# Shaping a minibinder against an ester cyclase

The target is an ester cyclase from Actinomycetes, and the sequence shown may be a single domain of the protein.

Target sequence: MTNPKTIALASFRIIESGDEELAERIIAPEFVNDEADDDPDDTDRQLQGPAGFLATSRWLRSAFSELRFEHEHTLAEGDTVLAVTTMTGTHSGVFNSIQPTGIPIRHKQVHIFALADGRITRHRAVRDDLGLLLQLGWNPTGGHQDPRDHESTPPQ

The site spans a set of strands, neighbouring loops and a short helical stretch, mixing hydrophobic and charged side chains. A 72-residue minibinder lays two helices against it.

Starting binder: GESEEMARIFEKNLKRYEELIKILVPMFKNASKENREIIIEIYKFLLDIYPYEHSRELEEFEDAIEDSEDDD

Folding the sequences together gives this model.
């Protein structure tokens, strides 16, 4: 079995390319897809196991061309791996109801992986989603912004 | 509605932030010097995206940082 850091970092290649054989090897059949629970309209990303992970890959690649993950740090403690990454790509497809802008994005993230028996069993992340939305032209002070012109956070 | 979508995105991130802090506290206490520096960088990232958030877990983490700097 390869060490936990290597397995967690390899999972980003699945997201970048949709590598089904790699997904079957390193994503557990019981994998819980916590990161896909926020979109009730995309039940494929909520599937258990490699299928859910691959659906996330298709979703992100449909929105961003040349999707890549740049890794700054990786930490392992027991069966938990944290990966500090920046997701990059060109906004070339619809993302969260925002029509493609052609803007190259940088999206800072910290990923949390749980592993068992050499396979990923859970994945969560903290992401700078406000920063991403601002890069895509979302305006928190109102105006004609999709998807969220009802910004409840304070203006300015 | 649309406002509910934005609330869901930010509420999810807050939930994940809280989960990450809970992981970071014990990880920091057991970490090498090199890994402690990385964990502090993660903490700074969390402060950058949630500058007004405050919790018992966050205070616990900040206390652990202070203790390690005083007498390591």
């Amino acid at each position: 079995m390869t060490n936990p850091k290597t397995i967690a970092l390899a999972s980003f290649r699945i997201i970048e390319s949709g590598d089904e054989e790699l997904a079957e090897r390193i994503i557990a059949p019981e994998f819980v897809n916590d990161e896909a629970d926020d979109d009730p309209d995309d039940t494929d990303r909520q599937l258990q196991g490699p299928a859910g992970f691959l659906a996330t890959s298709r979703w992100l690649r449909s929105a961003f061309s040349e999707l890549r993950f740049e890794h700054e740090h990786t930490l392992a403690e027991g069966d938990t791996v944290l990966a500090v990454t920046t997701m990059t790509g060109t906004h070339s497809g619809v993302f969260n109801s925002i029509q493609p802008t052609g803007i190259p994005i940088r999206h800072k993230q910290v990923h949390i992986f749980a592993l068992a028996d050499g396979r990923i069993t859970r994945h969560r992340a903290v992401r700078d989603d406000l920063g991403l939305l601002l890069q895509l032209g979302w305006n928190p002070t109102g105006g004609h912004q999709d998807p969220r012109d009802h910004e409840s956070t304070p203006p300015q | 509605g649309e406002s509910e979508e934005m609330a869901r995105i930010f509420e999810k991130n807050l939930k994940r932030y809280e989960e990450l802090i809970k992981i970071l506290v014990p990880m920091f206490k057991n970490a090498s010097k090199e890994n402690r520096e990385i964990i502090i960088e993660i903490y700074k990232f969390l402060l950058d995206i949630y500058p007004y958030e405050h919790s018992r877990e966050l205070e616990e983490f900040e206390d652990a940082i202070e203790d390690s700097e005083d007498d390591d």

Every structure and effect on binding here comes from computation, with none measured by experiment. Each step applies its swaps to the running best, initially the starting binder, and is compared with it. Swaps always name binder residues.

## Step 1

What does R16L+N35F do to the starting binder? Predicted affinity falls sharply. In the first helix, R16 forms a salt bridge with target E35, hydrogen-bonds to the backbone of target D34 and lies along target R124, A125 and V126. Leucine cannot make those polar bonds and only grazes the patch, while binder N13 loses its bond to the target R127 backbone. F35, in the second helix, meets target L75 as asparagine did. The lost bonds are a plausible cause, and the pair is dropped.

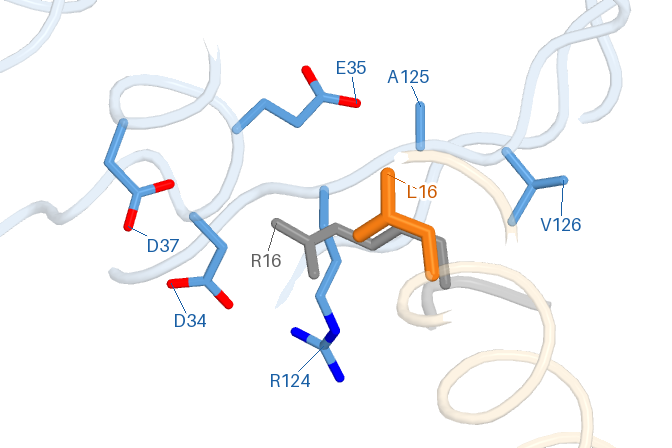
R16L beside target E35 and R124, with the old side chain gray, the new one orange and target residues blue. In every panel, a dashed line is a polar contact in that particular model; only those that persist from model to model count as bonds in the text.

## Step 2

How does F10M+R16Y fare? Predicted affinity is about the same. Tyrosine gives up the salt bridge but keeps a hydrogen bond to the target D34 backbone and rests against target E35 and R124. M10 loses phenylalanine's contact with target L130. A side chain that can still hydrogen-bond may suit position 16, but the starting binder remains the running best.

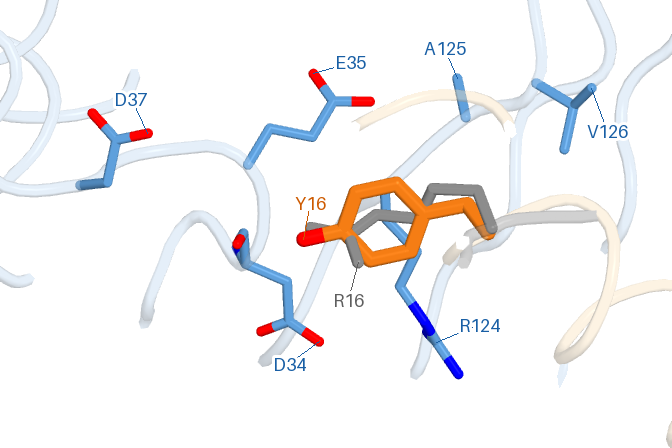
R16Y with target D34, E35 and R124.

## Step 3

What follows from E2D+R16D? Predicted binding hardly changes. Aspartate sits near the like-charged target E35 but forms a salt bridge with target R124, which binder E19 stops making. Position 2 has no lasting contact either way. With both charges on offer, this patch seems able to accommodate either sign. Neither swap is kept.

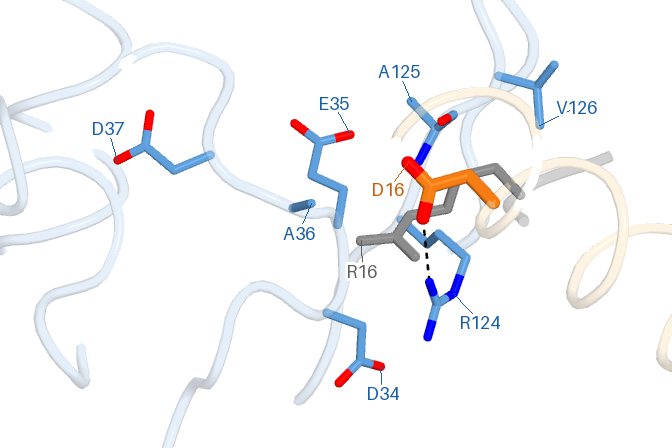
R16D with target E35 and R124.

## Step 4

What is the effect of Y17H+I49E? The design is predicted to bind more weakly. I49, in the second helix, lies against target D128, and glutamate puts a negative charge beside that acid, so repulsion is a likely cost. Histidine, like tyrosine, only brushes target V126. Both swaps are discarded.

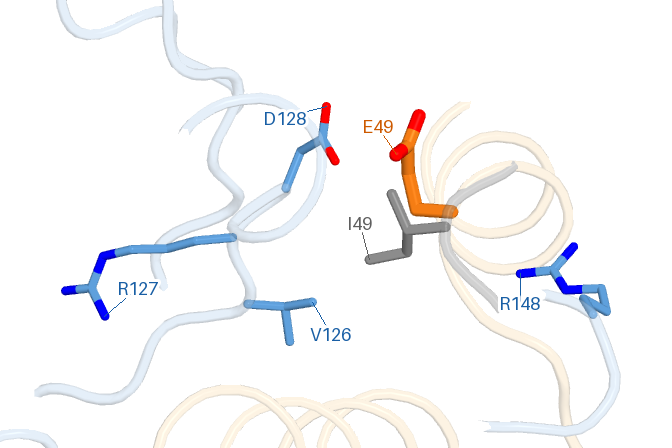
I49E with target V126, R127 and D128.

## Step 5

Does E2D+E5D matter? Predicted affinity stays roughly level. Neither glutamate at the start of the first helix holds a contact in this model, and the shorter aspartates merely skim target S97. The charges are preserved and little else changes, so the running best stands.

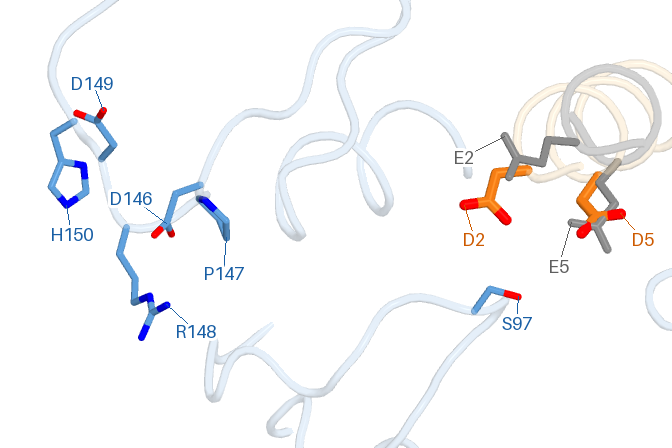
E2D+E5D near target S97.

## Step 6

Where does R16N+I49M lead? Predicted affinity rises. Asparagine gives up arginine's bonds to target D34 and E35 and instead hydrogen-bonds to target R124 and the A125 backbone. Its short, neutral amide can both donate and accept, which suits an exposed strand. Flexible M49 extends along target V126, R127 and D128, where isoleucine reached only D128.

Binder N13 and Y17 also settle against target V126, although N13 loses its bond to target D129 and binder E19 its salt bridge. Either swap could account for the gain, and both enter the running best.

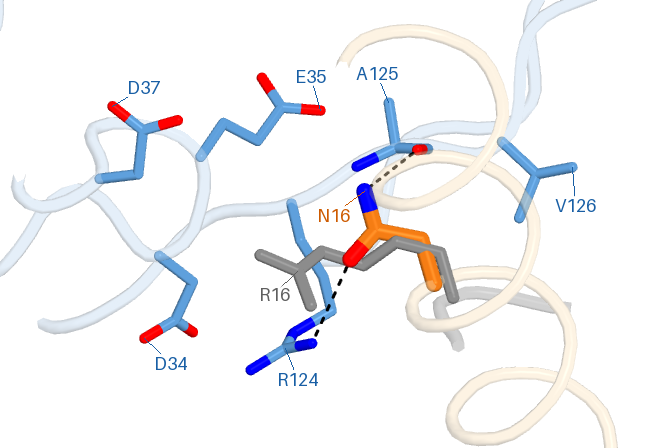
R16N with target R124, A125 and V126.

## Step 7

What happens with E5K+N16Q? The modelled binding weakens. Glutamine, one carbon longer, keeps the bond to the target A125 backbone but loses the one to target R124. In the running best, E5 touches target N96 and hydrogen-bonds to target S97, and lysine keeps neither contact. Either loss may matter, and the pair is set aside.

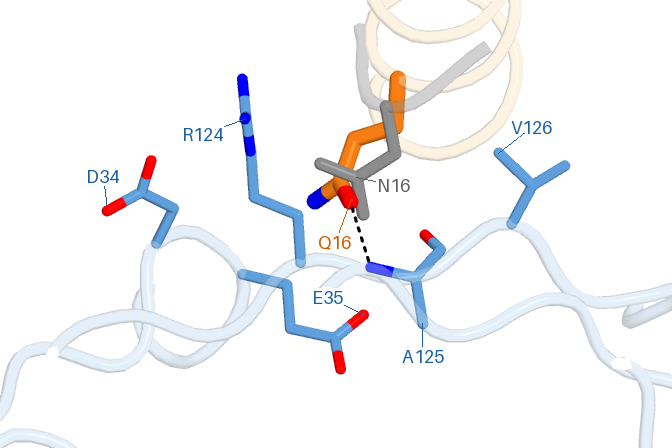
N16Q with target E35, R124 and A125.

## Step 8

How does the binder respond to M6Y+F45T? Predicted affinity falls. M6 nestles among target I98, L133 and W138, whereas the stiffer tyrosine meets L130 and W138. In the second helix, F45 covers target K108, V110 and D128, and little threonine no longer reaches D128. The binder also shifts on the target, making the causes hard to separate. The running best is unchanged.

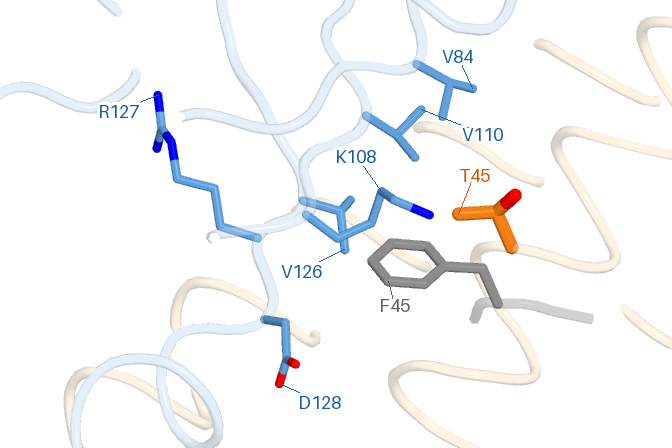
F45T with target K108, V110 and D128.

## Step 9

What comes of N35Q+F45Y? This variant is expected to bind more weakly. Tyrosine hydrogen-bonds to target E72 and touches target V84 and K108, but leaves target V110 and D128. Q35 keeps the contact with target L75. The hydroxyl may draw the ring away from a better position, and neither swap is retained.

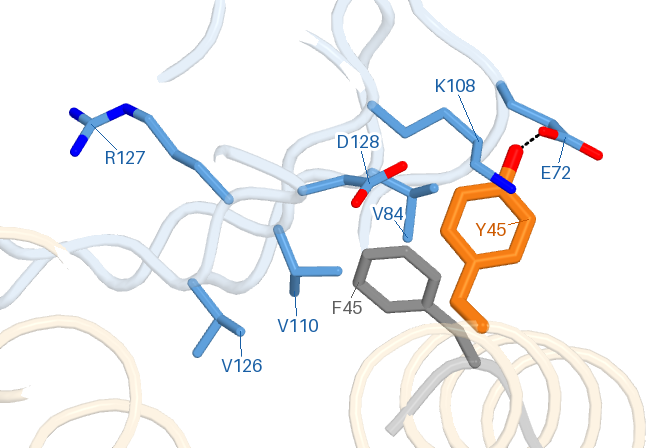
F45Y with target E72, K108, V110 and D128.

## Step 10

What does I9M+N35D bring? The design is predicted to bind more tightly. I9, in the first helix, touches target N96 and D129. Methionine keeps D129 and trades N96 for the hydrophobic F95 and L133, so its longer, unbranched chain plausibly buries more nonpolar surface. D35 still meets target L75, and binder N30 gains contact with target E77. Position 9 offers the clearer explanation, though it is not tested alone. Both swaps are carried forward.

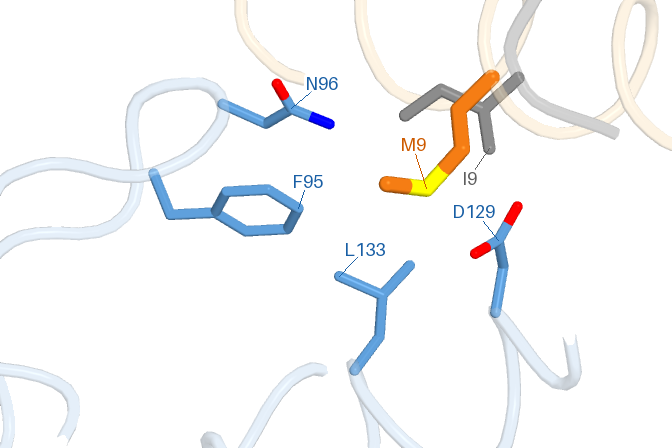
I9M with target F95, N96, D129 and L133.

## Step 11

How does E4M+M49F compare with the running best? Predicted affinity drops steeply. Phenylalanine keeps target R127 and D128 but loses V126, while position 4 stays clear of the target. A rigid ring may follow this surface less well than methionine, though the modest contact change does not fully explain so large a fall. The pair is dropped.

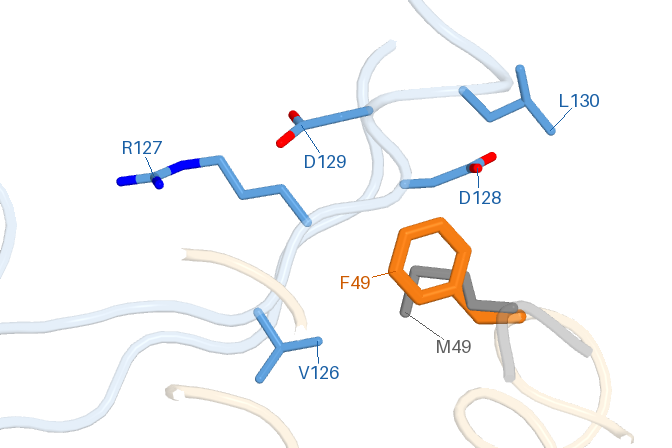
M49F with target V126, R127 and D128.

## Step 12

What results from P26A+L46R? Much weaker binding is predicted. Arginine touches target V126 as leucine did, but brings a charge to a hydrophobic contact, which probably costs it favorable interactions with water. Position 26 remains at the fringe of target E77, while binder N30 loses contact with that residue. Removing proline could also alter the first helix's shape. Neither swap is kept.

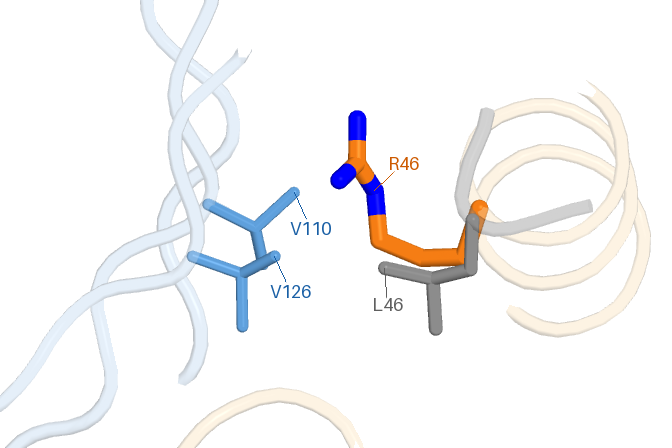
L46R with target V110 and V126.

## Step 13

What about E2G+M49F? Predicted affinity falls a long way. F49 now holds only target D128, which binder F45 stops touching, and glycine largely gives up E2's contact with target S97. M49F has accompanied a large loss with two different partners, making it the likely cause. The running best keeps E2 and M49.

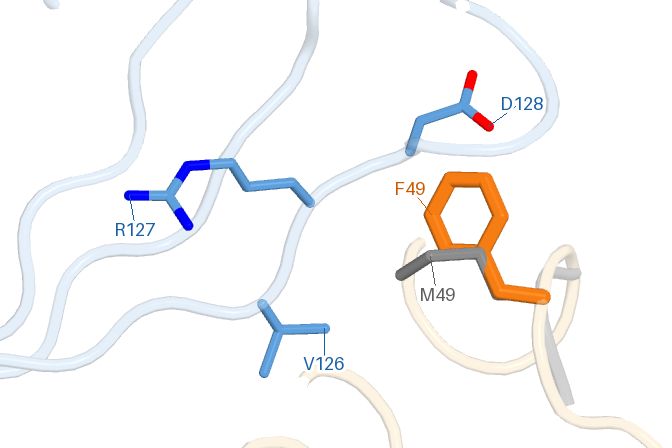
M49F alongside target V126, R127 and D128.

## Step 14

What does R8Q+Y17M change? The computed binding is weaker. R8, in the first helix, forms a salt bridge with target D41, and neutral glutamine makes no lasting contact. M17 still touches target V126, but binder M49 slips off target R127. The missing charge pair is a reasonable suspect, and both swaps are discarded.

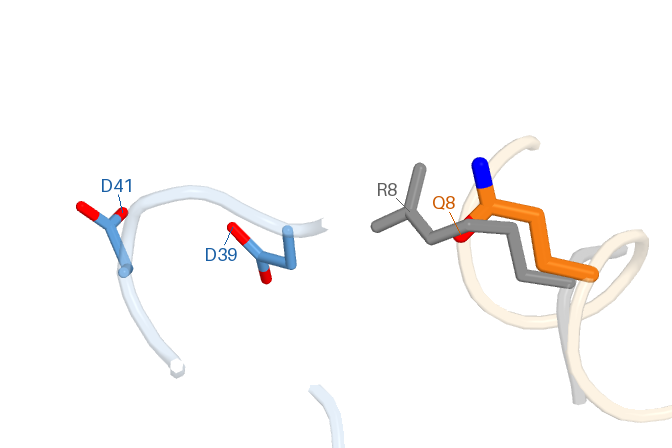
R8Q with target D39 and D41.

## Step 15

How does I39L+F45T turn out? Predicted affinity goes down. Leucine preserves the contact with target L75, while threonine again falls short of target D128. Binder I23 also loses target I112. Together with steps 8 and 9, this suggests that position 45 prefers phenylalanine's size and nonpolar ring. The running best stands.

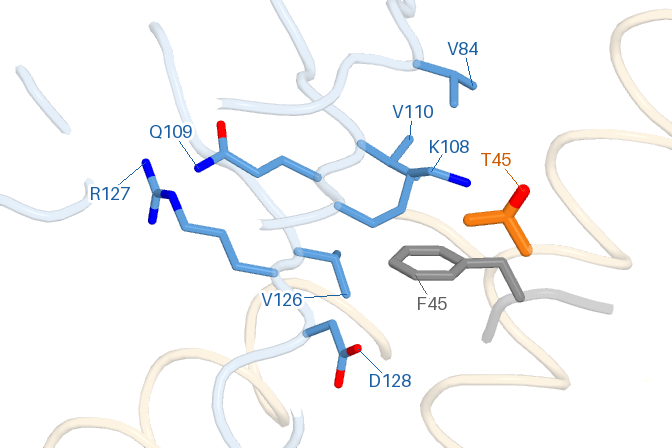
F45T beside target K108, V110 and D128.

## Step 16

What is the outcome of R8N+L20I? The variant is predicted to bind far more weakly. L20, in the first helix, sits among target L82, V110, I112 and V126. Isoleucine branches nearer the backbone and loses L82 and V110 while picking up A125. N8 forfeits the salt bridge with target D41. Step 14 lost that bridge with a smaller penalty, hinting that the poorer fit at position 20 adds to the cost. The pair is left behind.

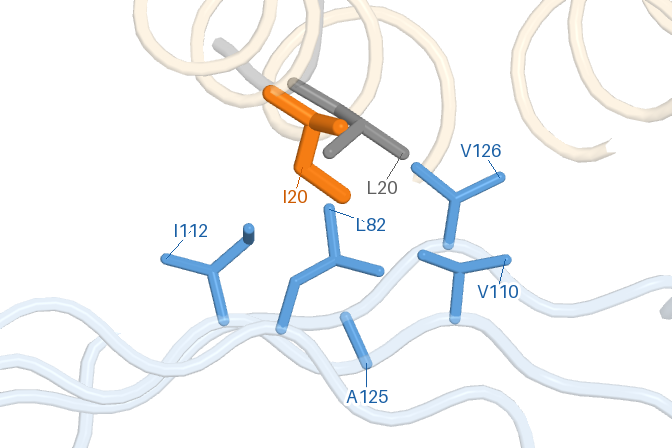
L20I with target L82, V110, I112 and V126.

## Step 17

What happens under M6Y+M9L? Predicted affinity declines. Leucine keeps target D129 but does not reach F95 or L133. Tyrosine gains target L130 and, as in step 8, loses I98. This hydrophobic patch appears to suit methionine's reach and flexibility, and both methionines stay.

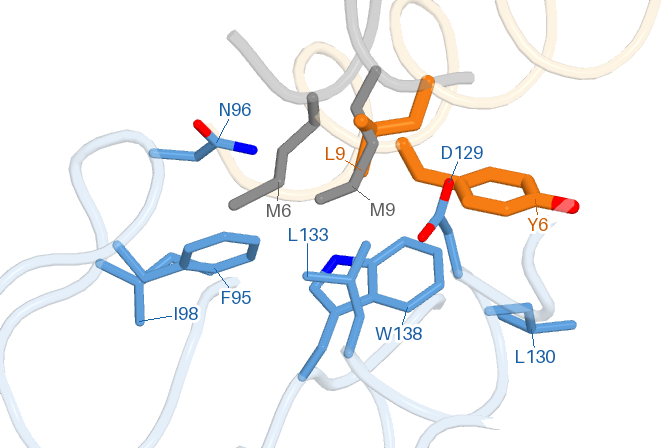
M6Y+M9L with target F95, I98, L133 and W138.

## Step 18

How does E5N+N16E perform? Weaker binding is predicted. Glutamate forms a salt bridge with target R124 but loses N16's hydrogen bonds to target E35 and the A125 backbone, as a carboxylate has no hydrogen to donate. N5 keeps a bond to target S97 but loses the one to its backbone and the contact with target N96. The new salt bridge apparently fails to compensate, and neither swap is kept.

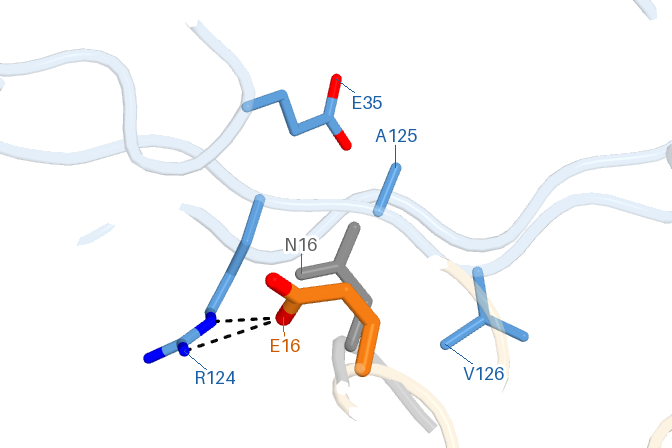
N16E with target E35, R124 and A125.

## Step 19

What does E5G+E41Q do? Predicted affinity is essentially unchanged. Glycine loses the contacts with target N96 and S97 but removes a negative charge near target D41. In the second helix, Q41 keeps the hydrogen bond to target H73 and removes a charge near target E72. Lost bonds and relieved repulsion may cancel, or both may matter little. The running best stays.

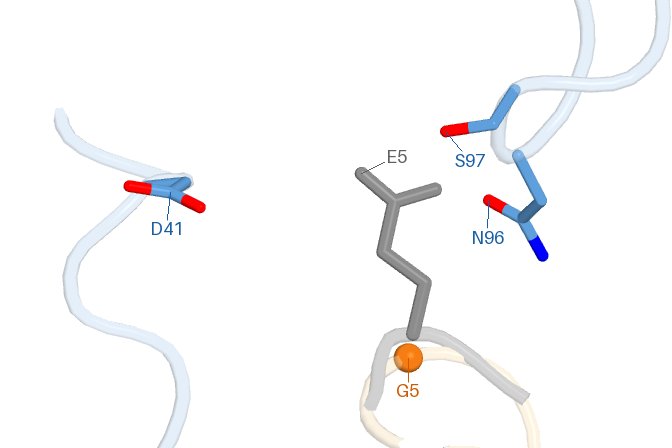
E5G with target D41, N96 and S97.

## What this target wants from a binder

The best design comes from step 10 and carries I9M+R16N+N35D+I49M. It is predicted to bind far more tightly than the starting binder, and its interface is modelled with confidence.

Final binder: GESEEMARMFEKNLKNYEELIKILVPMFKNASKEDREIIIEIYKFLLDMYPYEHSRELEEFEDAIEDSEDDD

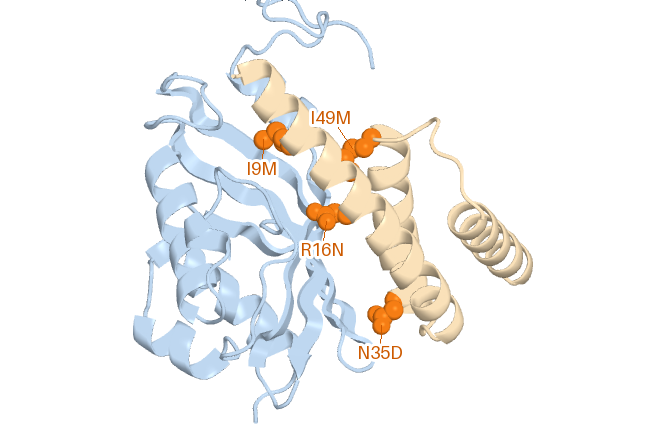
The final complex, with the target pale blue, the binder pale orange and side chains that differ from the start as orange spheres.

Because the swaps come in pairs, preferences at single positions are inferences. The predictions favor flexible methionines at binder positions 6 and 9, against the target patch of F95, I98, L133 and W138, and at 49, along target V126 to D128. Over the target's strands they favor leucine at 20 and 46 and phenylalanine at 45. Binder I23, M27, I38, I39 and I42 complete that hydrophobic face, though they are little tested or untested.

Among polar contacts, the predictions favor asparagine at 16, bonding to target E35, R124 and the A125 backbone, and arginine at 8, paired with target D41. Aspartate at 35 belongs to the best design but has no clear role of its own, and positions 5 and 41 appear more forgiving.

The predictions argue against phenylalanine or glutamate at 49, arginine at 46, isoleucine at 20, tyrosine at 6, and threonine or tyrosine at 45. At 16, leucine and the longer glutamine and glutamate all appear in designs predicted to bind more weakly.